# Substitutions in a minibinder against a MOSC domain protein

A histidine, whose ring can both form hydrogen bonds and stack against other side chains, was the most distinctive residue of the site. It belonged to the target, a MOSC domain-containing protein from Gammaproteobacteria, which was paired with a helical minibinder of 94 residues. All structures and binding effects described here were computed, not measured.

Target sequence: MKAKVEAVSANKDHSFTKVNMDVIRVARDHGVEADAHFGTTVQHLHLVKKDPTRPNLRQVHLIALERIHEWNALGHPVRAGSLGENITTSGLDLEHLPAGTKMRFSSGAEILLTGLRKPCHQVDKFSAGLLRLAVCDTKDADVPFRIGVMGVVLAAGEILKGEGIQVVLPPEPHQFMEKV

Starting binder: QTEIEREAALDSIIFGLKEAEEYDDREEALEELYENAKGSYPEEVREELKALVESDDPDAFEKMIEIMMEEEGIDNDEEVEELTEKVAEKYKNQ

Co-folded model of the target and the binder:
Amino acid sequence: MKAKVEAVSANKDHSFTKVNMDVIRVARDHGVEADAHFGTTVQHLHLVKKDPTRPNLRQVHLIALERIHEWNALGHPVRAGSLGENITTSGLDLEHLPAGTKMRFSSGAEILLTGLRKPCHQVDKFSAGLLRLAVCDTKDADVPFRIGVMGVVLAAGEILKGEGIQVVLPPEPHQFMEKV
Amino acid sequence: QTEIEREAALDSIIFGLKEAEEYDDREEALEELYENAKGSYPEEVREELKALVESDDPDAFEKMIEIMMEEEGIDNDEEVEELTEKVAEKYKNQ
């Protein structure tokens, strides 16, 4: 299966679940327009104190539809956008892509993958027992979390539901993404 | 189901403590614990947790966990108690 955008989602409110849309727009260094997490800098209290210019490495969140289907098969009612992701992909083993992978879209939008998303307590509030499935501490030590990846916007543009994704791998040697 | 929800709450609290423990800096560890929990609780509880992150209270880790356990309706748990003590001890001199 070729890499494809299955859904795009945003929410201007700080709600955990995002609203599915036909198109989203990404802005360089800022993330997804009309999304509550749009911005250039981190919002952590102590990190802002230490370095107020520290870049936001969590501008766009992506989850594979294949992962959602695995959770559905285990009884968890996850849909595209449920866990806060902006882009739901298919045809990619997303969490195993090497650090430095870029994704290019037909509009010219470009996203650099920055790391594995860390799960949080809200995952289990959404569906009890789901957090345990997102944390793979014994089977794949190189990829400890399987709840999507984060990225930063390198080039602005629109990203449309249904479009193909051009995946650009970094130069070798490849390394697994770390949590971010 | 109450037991399933209790186990999920404990799993989430334990996960937050384990992630917090990975930081060298006490303030970063407290913030990580807060970030793991903040979206799961009402505004009043969230502000209480945030105040502990911003404080110099030497018992901040223990107090944050106590608040979370109380909100989840859990009296105690041996694994949570042991891990909380471990994490608090790691940052004791900061």
């Amino acid at each position: 299966m070729k890499a494809k955008v299955e859904a795009v989602s945003a929410n201007k409110d700080h709600s955990f679940t995002k609203v599915n849309m036909d198109v989203i727009r990404v802005a360089r260094d800022h993330g997804v327009e009309a999304d509550a997490h749009f911005g250039t800098t981190v919002q952590h209290l102590h990190l802002v104190k230490k370095d107020p210019t520290r870049p936001n490495l969590r501008q766009v969140h992506l989850i594979a539809l294949e992962r959602i289907h695995e959770w559905n098969a285990l009884g968890h009612p996850v849909r595209a956008g449920s866990l806060g992701e902006n882009i739901t992909t298919s045809g990619l083993d997303l969490e195993h892509l090497p650090a430095g992978t870029k994704m290019r879209f037909s509009s010219g939008a470009e996203i650099l993958l920055t790391g594995l998303r860390k799960p949080c307590h809200q995952v289990d509030k959404f569906s009890a027992g789901l957090l345990r499935l997102a944390v793979c501490d014994t089977k794949d030590a190189d990829v400890p979390f399987r709840i999507g990846v984060m990225g930063v916007v390198l080039a602005a543009g629109e990203i449309l539901k249904g479009e193909g994704i051009q995946v650009v791998l970094p130069p070798e040697p490849h390394q697994f993404m770390e949590k971010v | 189901q109450t037991e399933i929800e209790r186990e999920a709450a404990l799993d989430s609290i334990i996960f937050g403590l384990k992630e917090a423990e990975e930081y060298d800096d006490r303030e970063e560890a407290l913030e990580e614990l807060y970030e793991n929990a903040k979206g799961s609780y009402p505004e009043e509880v969230r502000e209480e947790l945030k105040a502990l992150v911003e404080s110099d209270d030497p018992d901040a880790f223990e107090k944050m966990i106590e608040i979370m356990m109380e909100e989840e309706g859990i009296d105690n748990d041996e694994e949570v108690e042991e891990l909380t003590e471990k994490v608090a001890e790691k940052y004791k001199n900061q």

The histidine, target H121, lay near a nonpolar patch (P119, L131, V135, F145) and the lysines K118, K125 and K179. Target H44, L45 and H46 formed another part of the site. Each design was made from, and compared with, the best so far, termed the incumbent.

## 1. G39Q

Binder G39, in helix 2, made a backbone hydrogen bond to target Q122. With G39Q applied, predicted binding went down. The glutamine rested against Q122, but that bond was lost, as were bonds from binder S12, N36 and S40 to target D124, H121 and Q122, respectively. The added side chain probably hindered the helix's close approach.

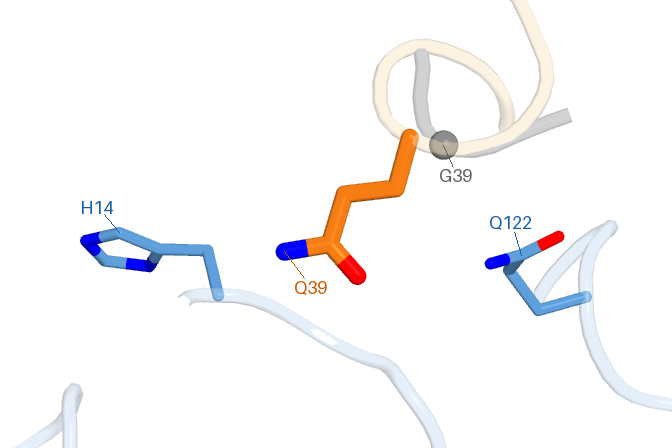
G39Q beside target Q122 and H14, with the old side chain in gray, the new one in orange and target residues in blue. Only one of the repeated predictions is pictured each time, with dashes for its possible hydrogen bonds; only those that persist from model to model count as bonds in the text.

## 2. E22D/E35M

Binder E22, in helix 1, formed a salt bridge with target K179, and E35, in helix 2, lay against target H44. The variant's predicted affinity decreased sharply, and it could not be placed reliably on the target. Aspartate may have fallen short of the lysine, or methionine may have suited its polar surroundings poorly.

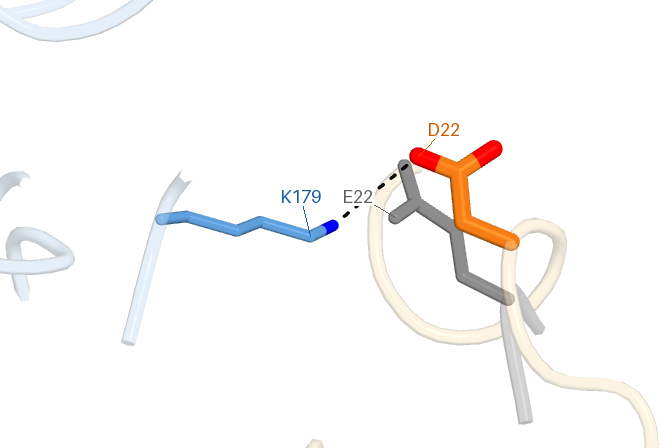
E22D with target K179.

## 3. F15I/E27R

Binder F15, in helix 1, covered target P119, L131, V135 and F145, while E27, in helix 2, touched and hydrogen-bonded to target H46. The variant was predicted to be a far weaker binder, with no dependable docking arrangement. Isoleucine may have underfilled the nonpolar patch, although placing arginine near a histidine and lysines could also have been responsible.

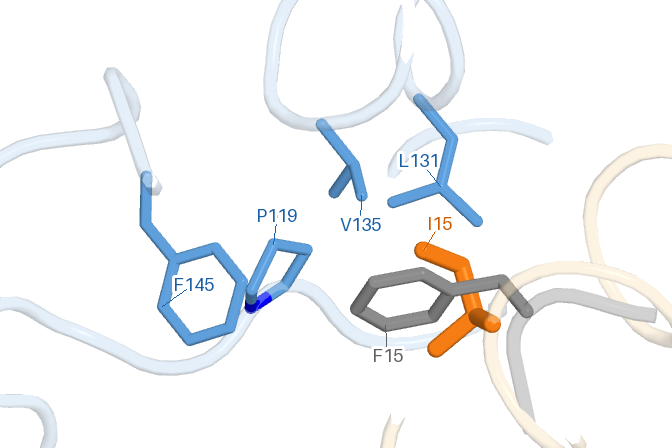
F15I with target P119, L131, V135 and F145.

## 4. E32A/Y41F

Binder E32, in helix 2, formed a salt bridge with target K118, and Y41, in the following loop, hydrogen-bonded to target H121. The computed effect on binding was strongly detrimental, leaving the geometry of the complex uncertain. Each substitution removed the group needed for a polar contact, a carboxylate or a hydroxyl, and their costs could not be separated.

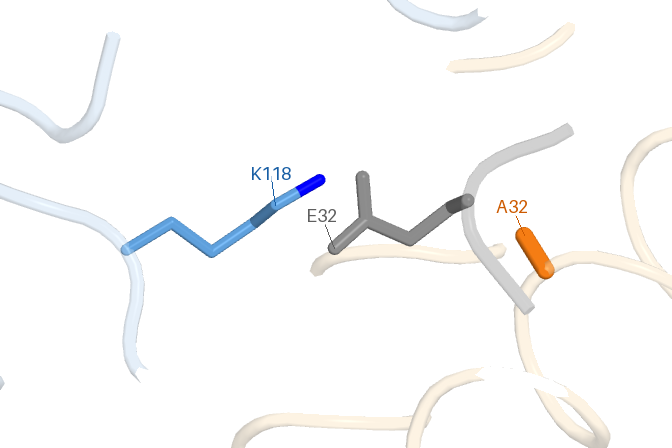
E32A with target K118.

## 5. Y23E/E72D

Binder Y23, in a loop, hydrogen-bonded to target K118. Binder E72, in helix 4, hydrogen-bonded to target H121 and paired with K125. When both were replaced, predicted binding fell steeply, and no reliable complex emerged. Loss of the aromatic ring or shortening of the acid could have accounted for this.

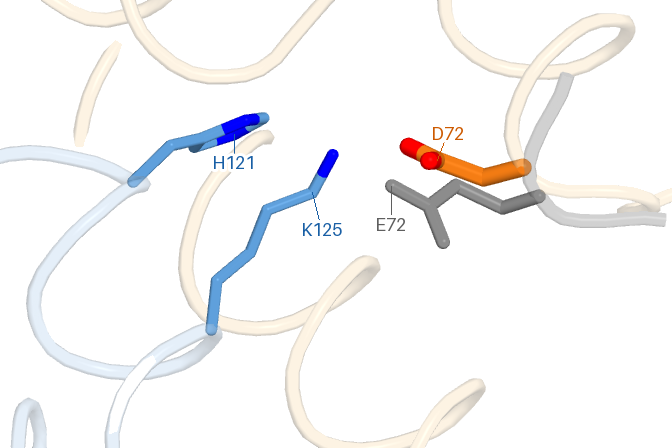
E72D with target H121 and K125.

## 6. E19V/Y41H

Binder E19, in helix 1, formed a salt bridge with target K179, and binder Y41 bonded to target H121. Modelled affinity decreased greatly, and the binder's position was unresolved. Valine could not pair with a lysine, and histidine lacked tyrosine's reach. Both designs that altered Y41 fared poorly, but each carried a second substitution.

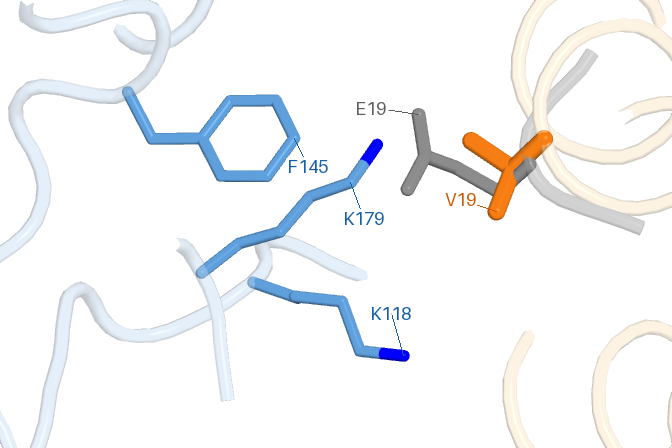
E19V, laid onto the incumbent's pose, with target K118, F145 and K179.

## 7. N36F

Binder N36, in helix 2, hydrogen-bonded to the backbone of target H121, in part through its own backbone. The N36F variant was the stronger binder in the prediction and became the incumbent.

The phenylalanine kept the backbone-to-backbone bond and settled against target P119, C120 and H121. Binder S12 moved its hydrogen bond from target D124 to H121, binder Y41 came to lean on H121, and binder S40 lost its bond to that histidine. Burying the ring against a largely nonpolar surface probably outweighed the polar contacts given up.

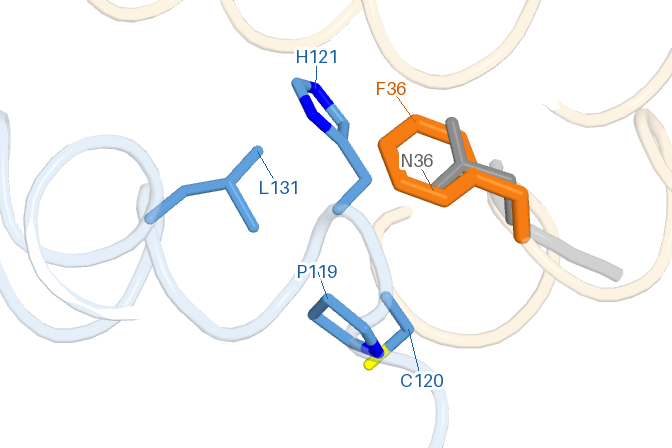
N36F with target P119, C120, H121 and L131.

## 8. S12K

Binder S12, in helix 1, now hydrogen-bonded to target H121. The predicted effect of S12K was severely detrimental, and no trustworthy binding mode was found. A long, positive side chain was probably hard to accommodate in this crowded region near target K125.

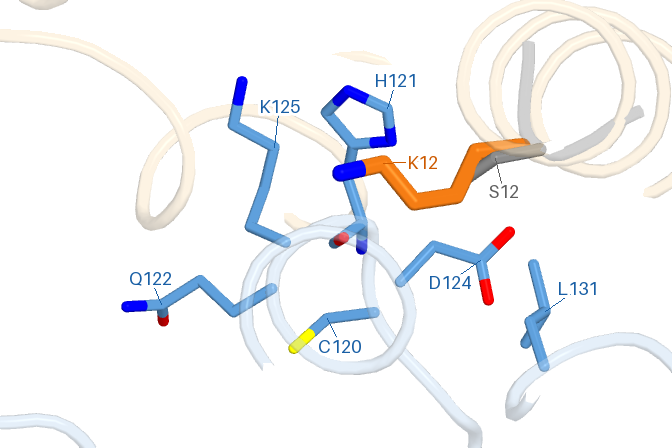
S12K, laid onto the incumbent's pose, with target C120, H121, Q122, D124, K125 and L131.

## 9. E32R

Binder E32 still formed its salt bridge with target K118. With arginine in its place, computed binding dropped sharply, and the docking became unreliable. The charge reversal probably turned attraction to K118 into repulsion, with target R58 also nearby. This agreed with the result for E32A/Y41F, which had likewise removed the acid.

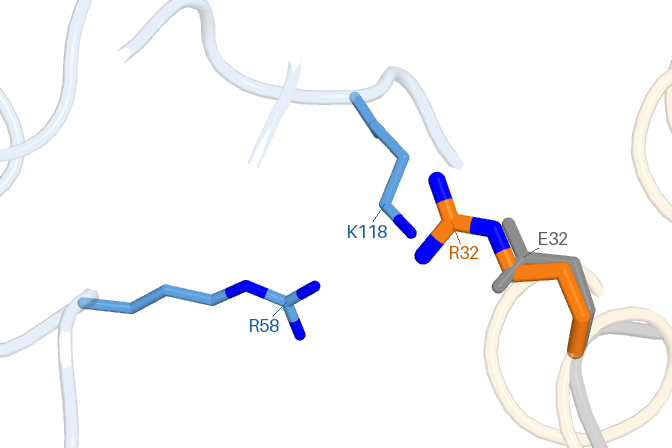
E32R, laid onto the incumbent's pose, with target R58 and K118.

## 10. D11L/D25Y

Binder D11, in helix 1, formed a salt bridge with target R132, and D25, in a loop, formed one with target K50. The variant's predicted affinity decreased markedly, with no well-defined complex. Both substitutions replaced an acid with a bulkier neutral group, so the loss of either charge pair may have mattered.

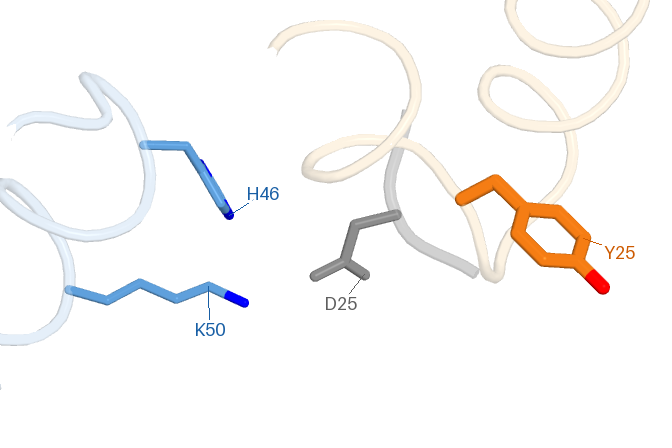
D25Y, laid onto the incumbent's pose, with target H46 and K50.

## 11. S40T

Binder S40, in helix 2, touched target H121 and hydrogen-bonded to the backbone of Q122. The S40T variant was predicted to be neither appreciably stronger nor weaker, and the incumbent was kept. Threonine contacted target H121 and K125 but lost the bond to Q122, while binder E28 stopped touching target H46. The added methyl group may have roughly offset these losses.

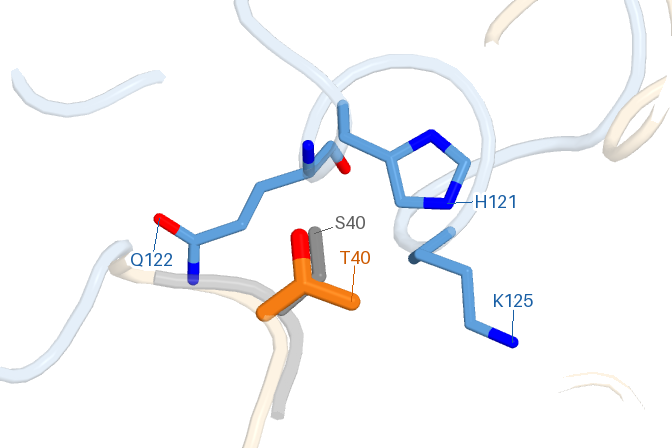
S40T with target H121, Q122 and K125.

## 12. G39L

Binder G39 retained its backbone hydrogen bond to target Q122. The modelled effect of G39L was detrimental. Leucine only grazed Q122, and the bond disappeared. Since a polar and a nonpolar replacement had both lost it, size was a likelier cause than polarity.

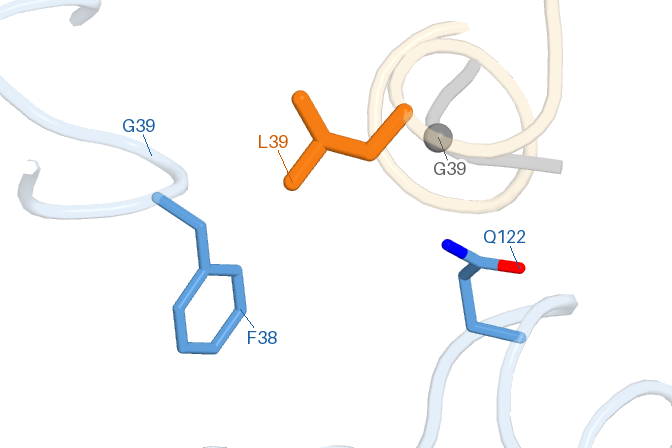
Binder G39L with target F38, G39 and Q122.

## 13. E28D/K38E

Binder E28, in helix 2, touched target H46 and formed a salt bridge with target K50. Binder K38, in the same helix, had no persistent target contact. With both substitutions applied, predicted binding went up, and this design became the incumbent.

D28 only brushed target H46 and L47, and E38 made no lasting contact, so the new side chains did not directly explain the gain. Elsewhere, binder E35 gained salt bridges with target R58 and K118, binder V53 met target L45, and binder Y41 no longer leaned on H121. A small shift of helix 2, or a more negative binder facing a basic site, may have helped. Neither substitution was tested alone.

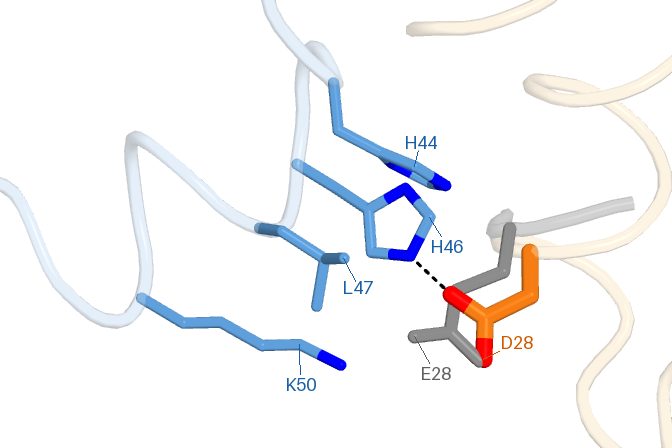
E28D with target H44, H46, L47 and K50.

## 14. A8F

Binder A8, in helix 1, sat against target D124 and A128. The A8F variant's computed affinity decreased. The ring contacted target A128, G129 and R132 but not D124, and binder E35 lost its salt bridge with target K118. Phenylalanine was probably too large for the close fit that alanine allowed.

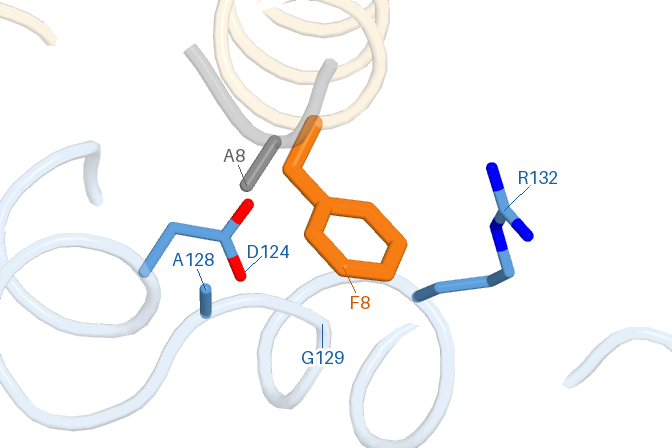
A8F with target D124, A128, G129 and R132.

## 15. E72D

Binder E72 hydrogen-bonded to target H121 and formed a salt bridge with K125. The E72D variant was predicted to be the stronger binder and replaced the incumbent.

Aspartate kept both interactions, while binder I13, Y41 and M68 gained contact with target H121. The shorter acid may have let these residues close around the ring. The result pointed to Y23E as the likelier liability in design 5, although the surrounding sequence had since changed.

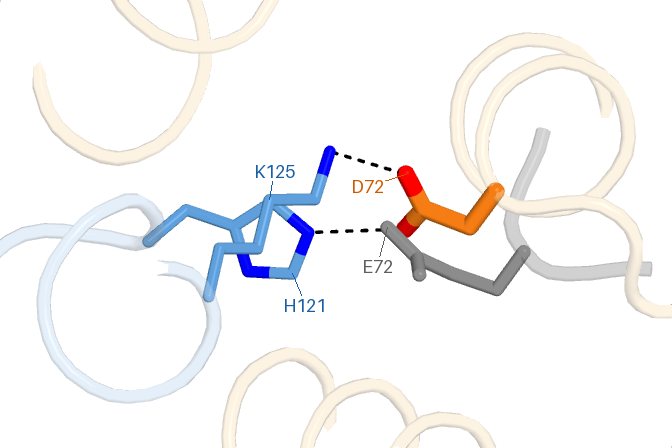
E72D with target H121 and K125.

## 16. A8V

Binder A8 still lay against target D124 and A128. The predicted effect of A8V was detrimental. Valine kept both contacts, and binder S40 gained a hydrogen bond to target H121, but binder S12 lost its own, and I13 and M68 drew away from the ring. Like phenylalanine, valine probably took up too much room, here loosening the fit around H121.

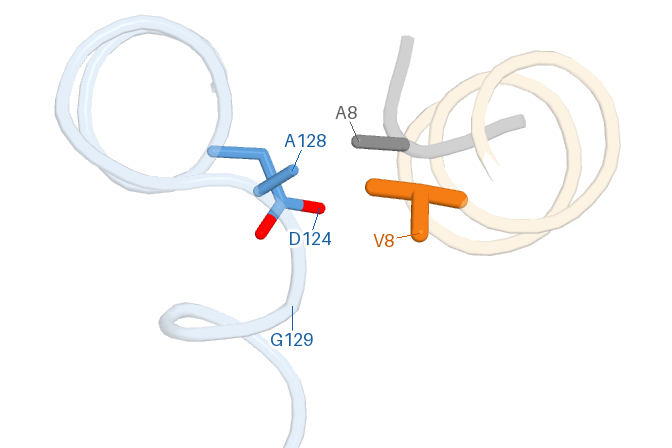
A8V with target D124, A128 and G129.

## The best design and what the target favored

Design 15, carrying E28D/N36F/K38E/E72D, was the best overall. Its predicted binding was far better than that of the starting binder, and its interface was modelled with confidence.

Final binder: QTEIEREAALDSIIFGLKEAEEYDDREDALEELYEFAEGSYPEEVREELKALVESDDPDAFEKMIEIMMEEDGIDNDEEVEELTEKVAEKYKNQ

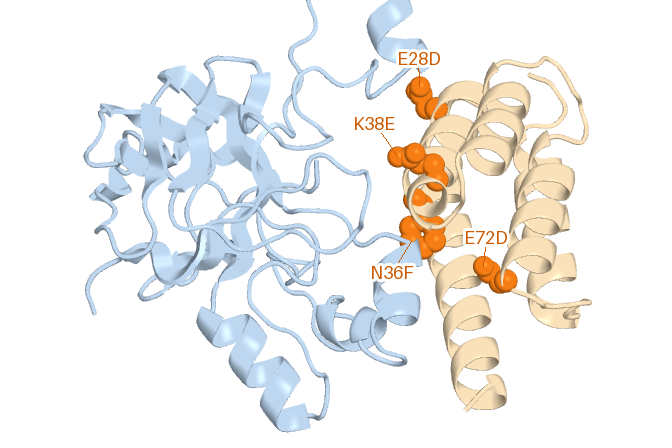
The whole final complex, with the target in pale blue, the binder in pale orange and the side chains that differ from the start as orange spheres.

The predictions favored a close enclosure of target H121. Binder F36 supplied an aromatic ring against target P119, C120 and H121, while binder S12, Y41 and D72 hydrogen-bonded to the histidine, and I13 and M68 added nonpolar contact. Aspartate was preferred to glutamate at binder position 72, and serine or threonine served at position 40. Binder F15 covered the adjacent nonpolar patch, though its contribution was never isolated.

The predictions also favored acids facing the target's basic residues, most clearly binder E32 opposite K118. Binder E19 and E22 paired with target K179 and binder E35 with R58, while binder E27 and E31 bonded to the target's H44–H46 stretch. Evidence for these other acids rested on modelled contacts or paired substitutions.

The changes to avoid, according to the predictions, were larger side chains at binder A8 and G39, lysine at position 12 and a positive charge at position 32.